The surface this antibody Fv covers on its target, a YokU family protein from Neobacillus, runs from loops bearing a tryptophan and cysteines, across strands with aromatic and aliphatic side chains, to a helical stretch carrying glutamates.

Target sequence: MKIECEWCNSINVEQITDSVFWELPDGLRAIEIAKTPTYCCRDCDMIYQSEVIVKEIENHLYLIDCKQIGKVIAFEELMKIQKLLKKNYFDFSS

Starting heavy and light chains: VH: QVQLKESGPGLVAPSQSLSITCTVSGFDRTNYDVHWVRQPPGKGLEWLGVIFRKGKPNYNSALMSRLSINRDNSKSQVFLKLNSLQTDDTAIYYCARSRPGSPGALQYWGQGTLVTVSA VL: DIQMTQSPASLSASVGETVTITCRASENIYIYLAWYQHKQGKSPQLLVYNAVLLQEGVPSRFSGSGSGTQFSLKINSLQPEDFGSYYCQHYQKKSVTFGGGTKLEIK

Predicted starting complex, target first:
Amino acid sequence: MKIECEWCNSINVEQITDSVFWELPDGLRAIEIAKTPTYCCRDCDMIYQSEVIVKEIENHLYLIDCKQIGKVIAFEELMKIQKLLKKNYFDFSS
Amino acid sequence: QVQLKESGPGLVAPSQSLSITCTVSGFDRTNYDVHWVRQPPGKGLEWLGVIFRKGKPNYNSALMSRLSINRDNSKSQVFLKLNSLQTDDTAIYYCARSRPGSPGALQYWGQGTLVTVSA
Amino acid sequence: DIQMTQSPASLSASVGETVTITCRASENIYIYLAWYQHKQGKSPQLLVYNAVLLQEGVPSRFSGSGSGTQFSLKINSLQPEDFGSYYCQHYQKKSVTFGGGTKLEIK
């Protein structure tokens, strides 16, 4: 089944990779997540990430030590960062 | 930190043109779509249009004959131009960025700039 | 163009009450609807996107529901900071339209 464009409903949607600029959970800085799975609508030129991908990033950033992340990290590298122990999980913001 | 800030002329005479600049920081503007929204005094929010990260604009059909949205080559500014101004174009003008997974859900907003169209 | 009919236009409620604001689209917009809070002197704030998903940092007492043409925003156990204006907004079929707004006032 083809994915429909979230803006115009076209089925002419291509999967690409692109950078997403993301504010870290502590709110102090943003990072670039390179090569993030991304959809491009060839009819209306909308470029966006699926909600699944967005939620994967959001959830992962709350579970890892973000201090080890530089200004730029590839999506695949970000998702490989080891998750924190259950105890430390509750210290991740503020 | 992701920020948008509008800069406009304040007061403009009828029949003239309005130009507003949205300056973006904390993200690469080429990776996000930028929307323009206005609010006339005592009224609700009105969408004006969007410029997609590829540079293609898409306008509110009611305004498209008078409206243009462009970006500069520096990738830090988006421009709104509205021609043939009338007094009912008086409004607070906002620029806003959508969230990554929802192309029209506006996560970040500028503080807004008031433009008054008066003789 | 898609019309958005938001109701009620104004609403008075007390702290601790639960309120519901509704929005109807003139044609199918699937799930592509957002809700915003707009307090005087501030920029709008995104509360809910894709009809039911809560934006990061928004209190869980806010919830969205609906799909197709009928949508609701529910605010449980109102707090003093919840009073202000609320707008629904569709983003479908190459356009964006806001509802007329709901002014939520303290009773």
């Amino acid at each position: 089944m083809k994915i429909e464009c979230e803006w115009c409903n076209s089925i002419n949607v291509e999967q690409i990779t692109d950078s997403v600029f993301w504010e870290l959970p502590d709110g102090l800085r943003a990072i670039e997540i390179a090569k993030t799975p991304t959809y491009c609508c060839r009819d209306c030129d909308m470029i966006y990430q699926s909600e699944v991908i967005v939620k994967e990033i959001e959830n992962h950033l709350y579970l890892i030590d973000c201090k080890q992340i530089g200004k730029v990290i590839a999506f695949e590298e970000l998702m490989k960062i080891q998750k924190l122990l259950k105890k430390n999980y509750f210290d991740f913001s503020s | 930190q992701v920020q948008l800030k509008e800069s406009g002329p304040g007061l403009v005479a009828p029949s003239q043109s309005l130009s507003i600049t949205c300056t973006v920081s904390g993200f690469d503007r080429t990776n996000y779509d930028v929307h323009w929204v206005r609010q006339p005094p005592g009224k609700g929010l009105e969408w004006l249009g969007v410029i997609f990260r590829k540079g293609k604009p898409n306008y509110n059909s009611a305004l498209m004959s008078r409206l243009s949205i462009n970006r500069d080559n520096s990738k830090s500014q988006v421009f709104l131009k509205l021609n043939s101004l009338q007094t009912d174009d008086t409004a607070i003008y906002y620029c806003a960025r959508s969230r990554p997974g929802s192309p029209g859900a506006l996560q970040y907003w500028g503080q807004g700039t008031l433009v008054t169209v008066s003789a | 163009d898609i019309q958005m009919t938001q109701s009620p236009a104004s609403l008075s409620a007390s702290v601790g009450e639960t309120v519901t604001i509704t929005c109807r689209a003139s044609e199918n917009i699937y799930i592509y609807l957002a809700w915003y809070q707009h307090k005087q002197g501030k920029s709008p704030q995104l509360l809910v996107y894709n009809a039911v998903l809560l934006q990061e940092g928004v209190p869980s007492r806010f919830s969205g529901s609906g799909s197709g043409t009928q949508f609701s925003l529910k605010i449980n156990s109102l707090q003093p900071e919840d009073f202000g204006s609320y707008y629904c907004q569709h983003y479908q079929k190459k356009s964006v339209t806001f509802g007329g707004g709901t002014k939520l006032e303290i009773k």

Binder residues carry H: for the heavy chain or L: for the light chain, and target residues have no prefix. Numbering is sequential along each chain. All structures here are computed rather than measured, so every effect on binding is a prediction.

## Round 1: Changing charges

What does H:Y32R/H:R99D/L:L53V do to the starting design? Predicted binding is far weaker. Originally, H:Tyr32 lies against Phe21 and hydrogen-bonds to its backbone, H:Arg99 forms salt bridges with Glu51 and Glu58, and L:Leu53 touches Glu51. The variant cannot be placed reliably. An aspartate facing glutamates suggests repulsion, but any of the substitutions could contribute.

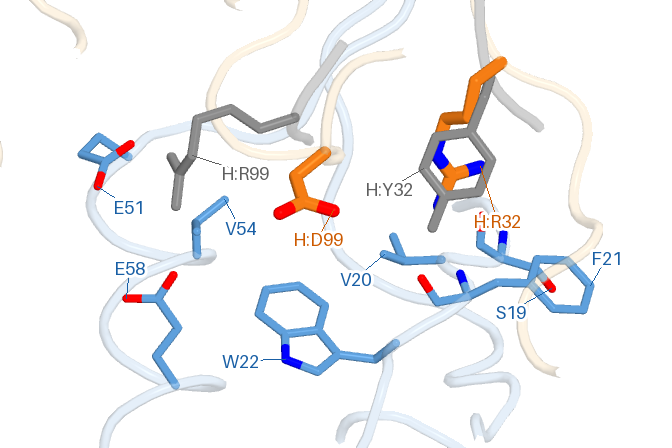
H:Y32R/H:R99D laid onto the earlier pose, with old side chains gray, new ones orange, and target residues including Phe21, Glu51 and Glu58 blue. The close-ups each come from a single predicted structure, whose polar contacts are dashed; the text follows the consensus of the predictions, so the two can differ.

## Round 2: A framework tyrosine

How about L:Y49H/L:S95L? The modelled interaction gets much weaker, and no dependable pose emerges. L:Tyr49 hydrogen-bonds to Glu51 and Lys55, which a shorter histidine may not reach. L:Ser95 only grazes Trp7, and leucine might crowd that spot.

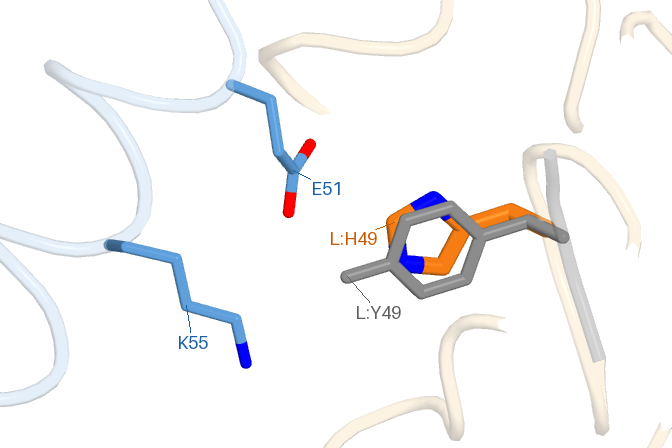
L:Y49H beside the target's Glu51 and Lys55.

## Round 3: Rings in the heavy-chain loops

What would you expect from H:K54H/H:G101F? This variant is predicted to bind far more weakly. H:Lys54 in CDR-H2 rests against Asp45 and Ile47, while H:Gly101 in CDR-H3 skims Glu6, Gln49, Glu51 and Val54. Losing a positive charge near Asp45 or adding bulk at the glycine could hurt, though the new pose is too uncertain to tell.

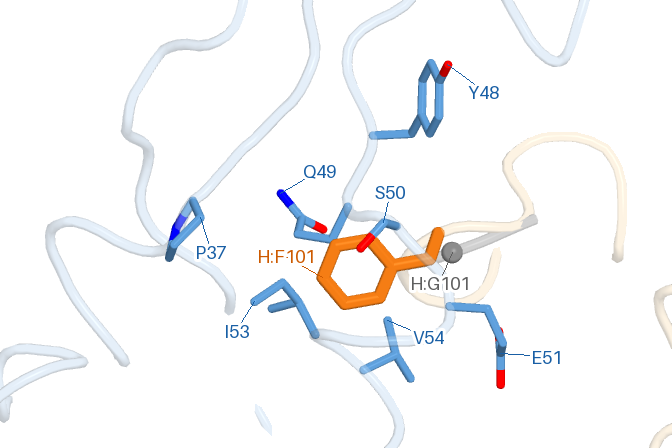
H:G101F superimposed on the earlier pose, near Gln49, Glu51 and Val54.

## Round 4: Around Trp7

Where does H:F52R/L:Y91F/L:K93T take us? To much weaker predicted binding, with no trustworthy pose. Beforehand, H:Phe52 presses against Trp7 and Met46, L:Tyr91 brushes Glu6 and Trp7, and L:Lys93 bonds to Trp7 backbone to backbone. Putting charged arginine against a nonpolar patch is a plausible cause, although it is not tested alone.

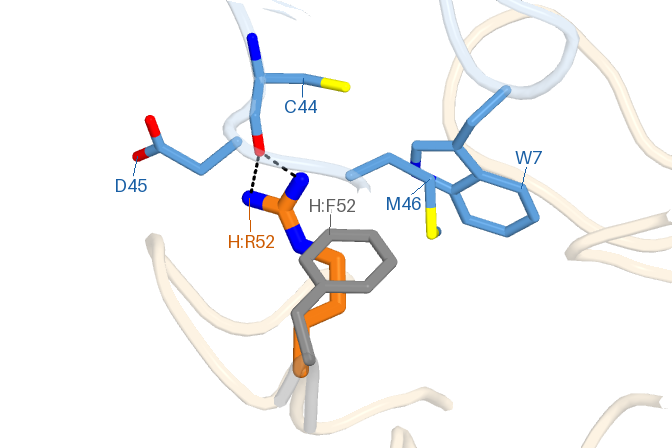
H:F52R with Trp7, Cys44, Asp45 and Met46.

## Round 5: An aspartate and a glycine

Does H:Y108D/L:S95G help or hurt? Predicted binding is far weaker. L:Gly95 grazes Trp7 just as serine does. In CDR-H3, H:Tyr108 lightly touches Glu23, whereas the aspartate holds no lasting contact, and H:Pro100 loses its backbone hydrogen bond to Gln49. Repulsion from Glu23 may be disturbing the loop.

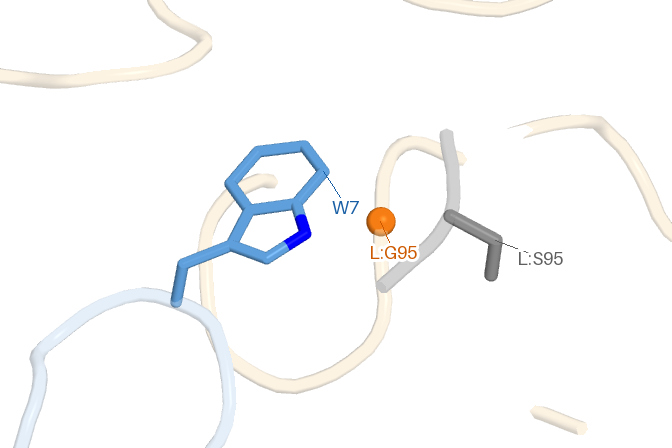
L:S95G next to the target's Trp7.

## Round 6: Near Asp18 and Phe21

What follows from H:D28S/H:R53Y? The modelled interaction gets weaker. H:Asp28 contacts Phe21, and its replacement meets Trp22 instead. H:Tyr53 stays against Ile47 but lacks arginine's bond to that backbone, and the salt bridge with Asp18 becomes a hydrogen bond. These exchanges may return less than they give up.

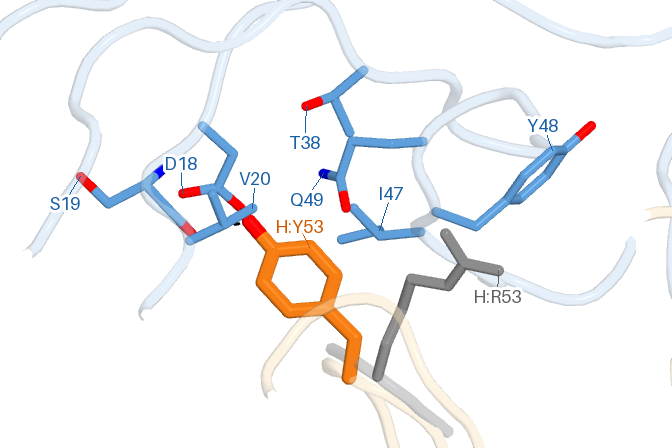
H:R53Y near Asp18 and Ile47, with the old binder laid onto the new pose.

## Round 7: Two arginines

How does H:H35R/H:Y108R fare? It is predicted to bind more weakly. H:Arg108 gains a salt bridge with Glu23, but H:Arg35 only skims Trp7 and Met46, where histidine sits against Trp7. H:Asn58 also loses its hydrogen bond to Trp7. Disruption around the tryptophan may outweigh the new charge pair.

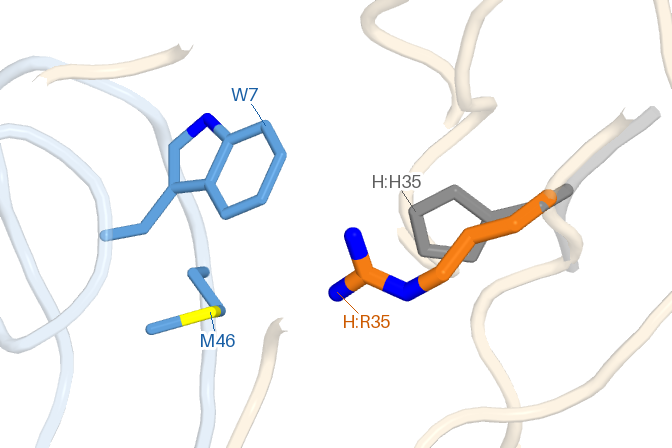
H:H35R alongside Trp7 and Met46.

## Round 8: Two serines

And H:D28S/L:Q92S? Predicted binding is weaker, so the starting design remains the current lead. L:Ser92 hydrogen-bonds to Asn9, which the glutamine only brushes. However, H:Ser28 finds no steady partner in place of Phe21, and H:Tyr32 leaves Phe21 too. Both variants containing H:D28S fall behind, though neither isolates it.

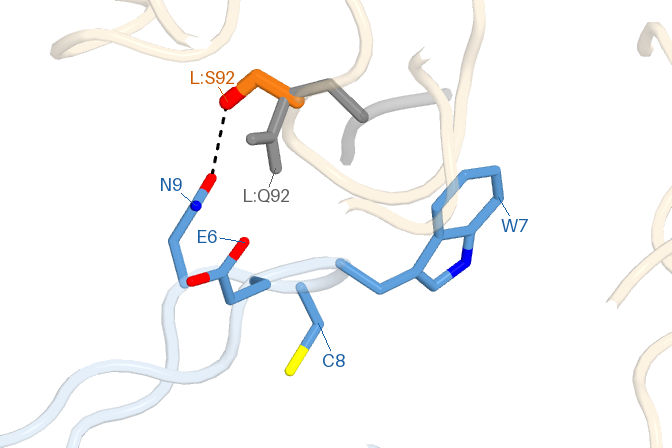
L:Q92S by the target loop from Glu6 to Asn9.

## Round 9: From amide to aromatic

What happens with H:N58F alone? The modelled interaction gets stronger, and this becomes the current lead. Asparagine's hydrogen bond to Trp7 gives way to a ring lying against Trp7 and Cys44. Elsewhere in CDR-H2, H:Val50 meets Trp7, H:Phe52 reaches Cys44, and H:Lys56 bonds to the Asp43 backbone. Nonpolar enclosure of Trp7 seems worth more than the polar bond.

H:Tyr32 loses its hold on Phe21 and H:Pro100 its bond to Gln49 here too, so those losses alone probably do not explain the earlier setbacks.

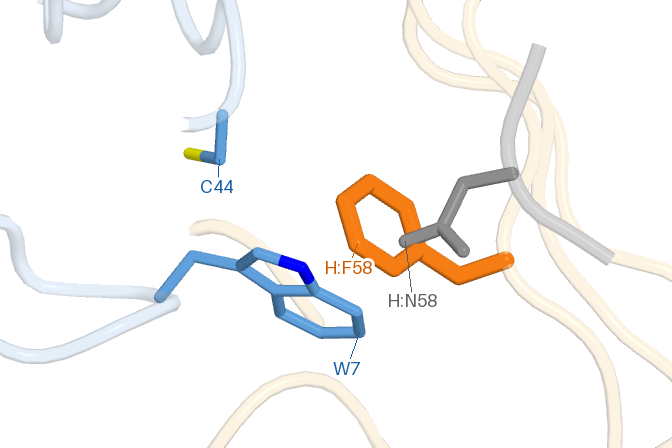
H:N58F with the target's Trp7 and Cys44.

## Round 10: The first loop of each chain

What does adding H:N31H/L:Y32L do? The design is predicted to bind more tightly, and both substitutions are kept. H:His31 settles against Phe21, which asparagine only grazes by this stage, while L:Leu32 retains tyrosine's contact with Glu6. The pose shifts: H:Tyr32 regains its bond to the Phe21 backbone and H:Gly101 pairs with the Gln49 backbone, although H:Phe27 leaves Phe21. A better fit along the strands could explain the gain, with neither substitution credited alone.

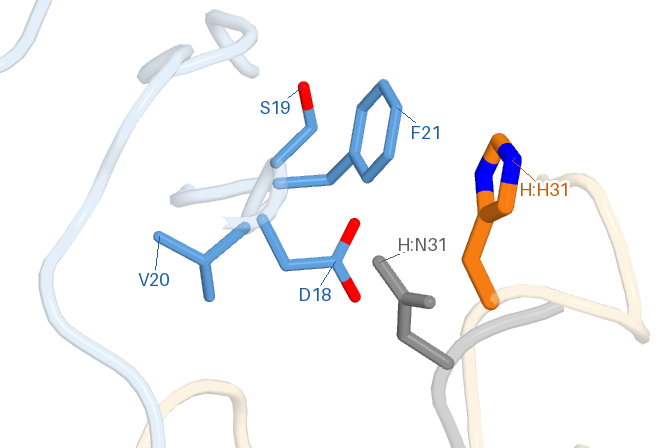
H:N31H beside the target stretch from Asp18 to Phe21.

## Round 11: Two tryptophans

Which way does H:G101W/L:E56W move the current lead? Predicted binding is weaker. H:Trp101 spreads over Val20, Phe21, Trp22, Gln49 and Val54, but glycine's backbone bonding to Gln49 disappears and H:Pro100 leaves Trp22. L:Trp56 keeps contact with Pro25 and removes a like charge near Glu58. The added surface apparently fails to repay the disturbance to CDR-H3.

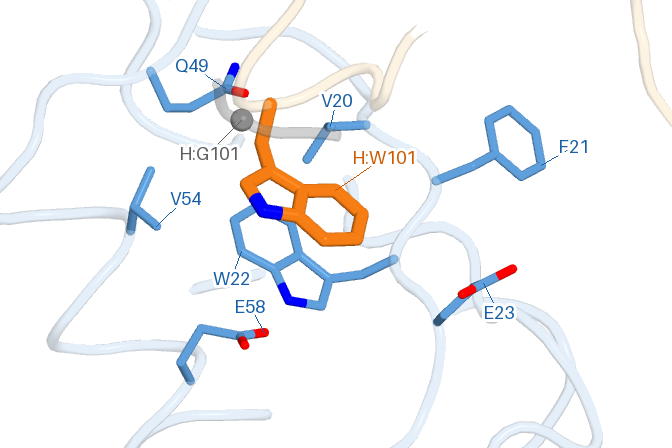
H:G101W among target residues including Phe21, Trp22, Gln49 and Val54.

## Round 12: A lysine and an isoleucine

What is your guess for H:F52K/H:P100I? The modelled interaction gets far weaker, leaving the pose unresolved. In the current lead, H:Phe52 covers Trp7, Cys44, Asp45 and Met46, and H:Pro100 rests on Phe21 and Trp22. As in round 4, a positive charge may suit the phenylalanine's site poorly, but losing proline's rigidity could matter too.

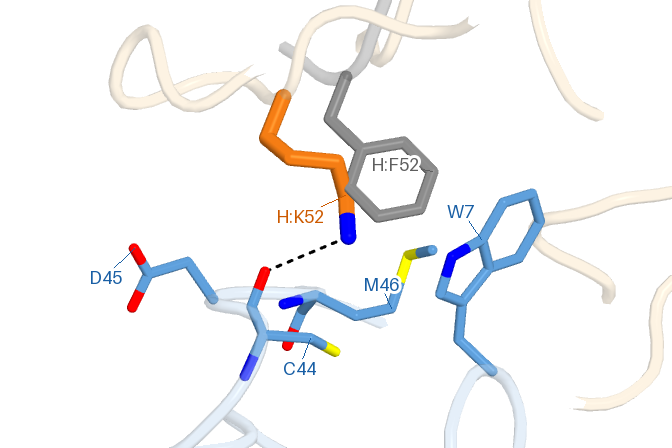
H:F52K near Trp7, Cys44, Asp45 and Met46.

## Round 13: Three nonpolar side chains

How does H:S102F/L:I29V/L:Y91F compare? Predicted binding is stronger, and all three carry forward. Without tyrosine's hydroxyl, L:Phe91 nestles against Trp7 and Met46. H:Phe102 merely brushes Glu6, where serine has no stable contact, and L:Val29, like isoleucine, has none. Hydrogen bonds appear from H:Tyr32 to Glu23 and from L:Gln92 to Asn9, while H:Arg53 loses its salt bridge with Asp18.

Closer packing around Trp7 is a reasonable explanation, but not an isolated one. L:Y91F also appears in round 4, so its company evidently matters.

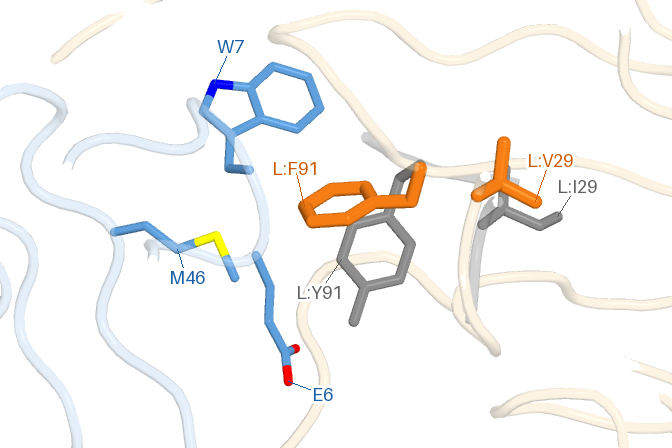
L:Y91F/L:I29V shown with Glu6, Trp7 and Met46.

## Round 14: A proline in CDR-H3

What comes of H:P103V? The variant is predicted to bind more weakly. Proline touches Met46 and Tyr48, while valine keeps only Tyr48. The bonds from H:Gly101 to Gln49 and from H:Tyr32 to Glu23 also go. Proline's ring probably supplies both packing and a useful loop shape.

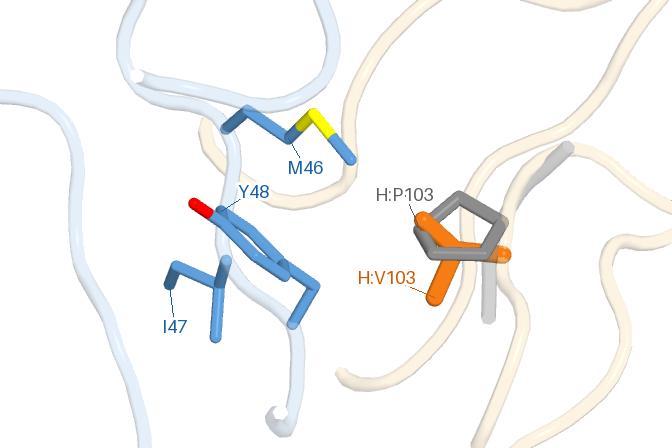
H:P103V beside Met46, Ile47 and Tyr48.

## Round 15: Polar groups on the light chain

What about L:I31N/L:Q92S? Predicted binding is essentially unchanged, and the current lead stays. L:Asn31 hydrogen-bonds to Glu51 in place of isoleucine's packing, while L:Ser92 lacks glutamine's bond to Asn9. The effects may cancel, or both may be small. In round 8 the same serine gains that bond, so its contacts depend on context.

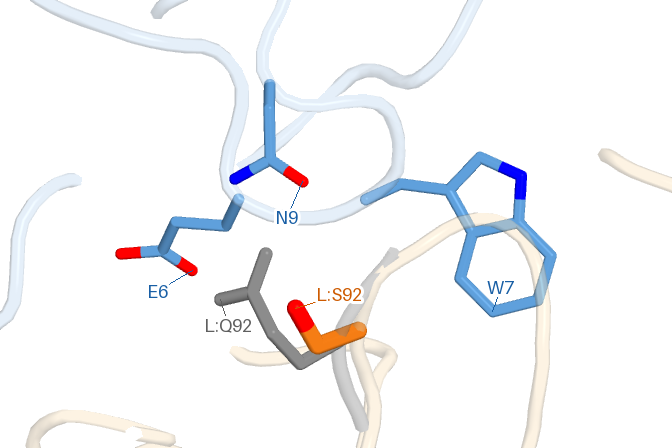
L:Q92S with Glu6, Trp7 and Asn9.

## Round 16: Facing Glu23

What does H:Y108D do by itself? The modelled interaction gets much weaker. Tyrosine's light touch on Glu23 vanishes, along with bonds from H:Tyr32 to Phe21 and Glu23 and from H:Gly101 to Gln49, though H:Phe27 and H:Asp28 gain contact with Phe21. This time the aspartate alone is responsible. Repulsion from Glu23 would fit both round 5 and the salt bridge arginine makes here in round 7. Even a position with little contact can matter greatly.

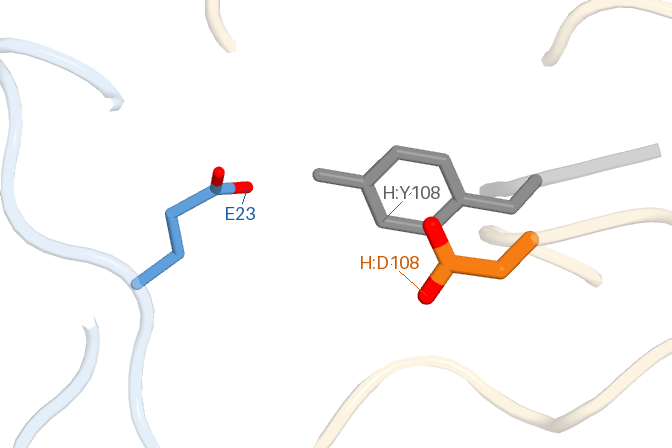
H:Y108D and the target's Glu23.

## The resulting design

The best design is that of round 13, carrying H:N31H/H:N58F/H:S102F/L:I29V/L:Y32L/L:Y91F. It is predicted to bind far more tightly than the start, and its interface is modelled with confidence.

Final sequences: VH: QVQLKESGPGLVAPSQSLSITCTVSGFDRTHYDVHWVRQPPGKGLEWLGVIFRKGKPFYNSALMSRLSINRDNSKSQVFLKLNSLQTDDTAIYYCARSRPGFPGALQYWGQGTLVTVSA VL: DIQMTQSPASLSASVGETVTITCRASENVYILLAWYQHKQGKSPQLLVYNAVLLQEGVPSRFSGSGSGTQFSLKINSLQPEDFGSYYCQHFQKKSVTFGGGTKLEIK

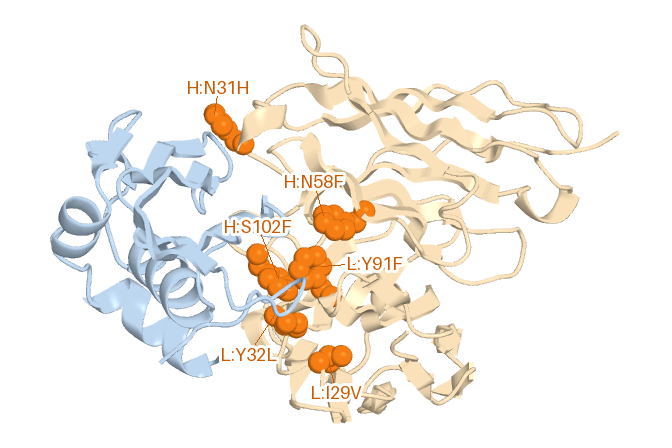
The whole final complex, with the target pale blue, the binder pale orange, and side chains that differ from the start as orange spheres.

So what does this target want? The predictions favor a nonpolar enclosure for Trp7 and neighbouring Cys44 and Met46, built from aromatic H:Trp47, H:Phe52, H:Phe58 and L:Phe91 with the smaller H:Val50 and L:Val96. The backbones of L:Lys93 and L:Lys94 add hydrogen bonds to Trp7.

Along the strands, they favor the rings of H:His31 and H:Tyr32 against Phe21, and a CDR-H3 that keeps H:Pro100 and H:Pro103 for packing and H:Gly101 for backbone pairing with Gln49. The target's acids suit positive or hydrogen-bonding partners: H:Arg97 and H:Tyr32 for Glu23, and H:Arg99 and L:Tyr49 for Glu58.

The clearest things to avoid, by these predictions, are aspartate in place of H:Tyr108 and valine in place of H:Pro103. Combined substitutions also argue, less directly, against a positive charge replacing H:Phe52, a bulky ring replacing H:Gly101, and charge reversal at H:Arg99.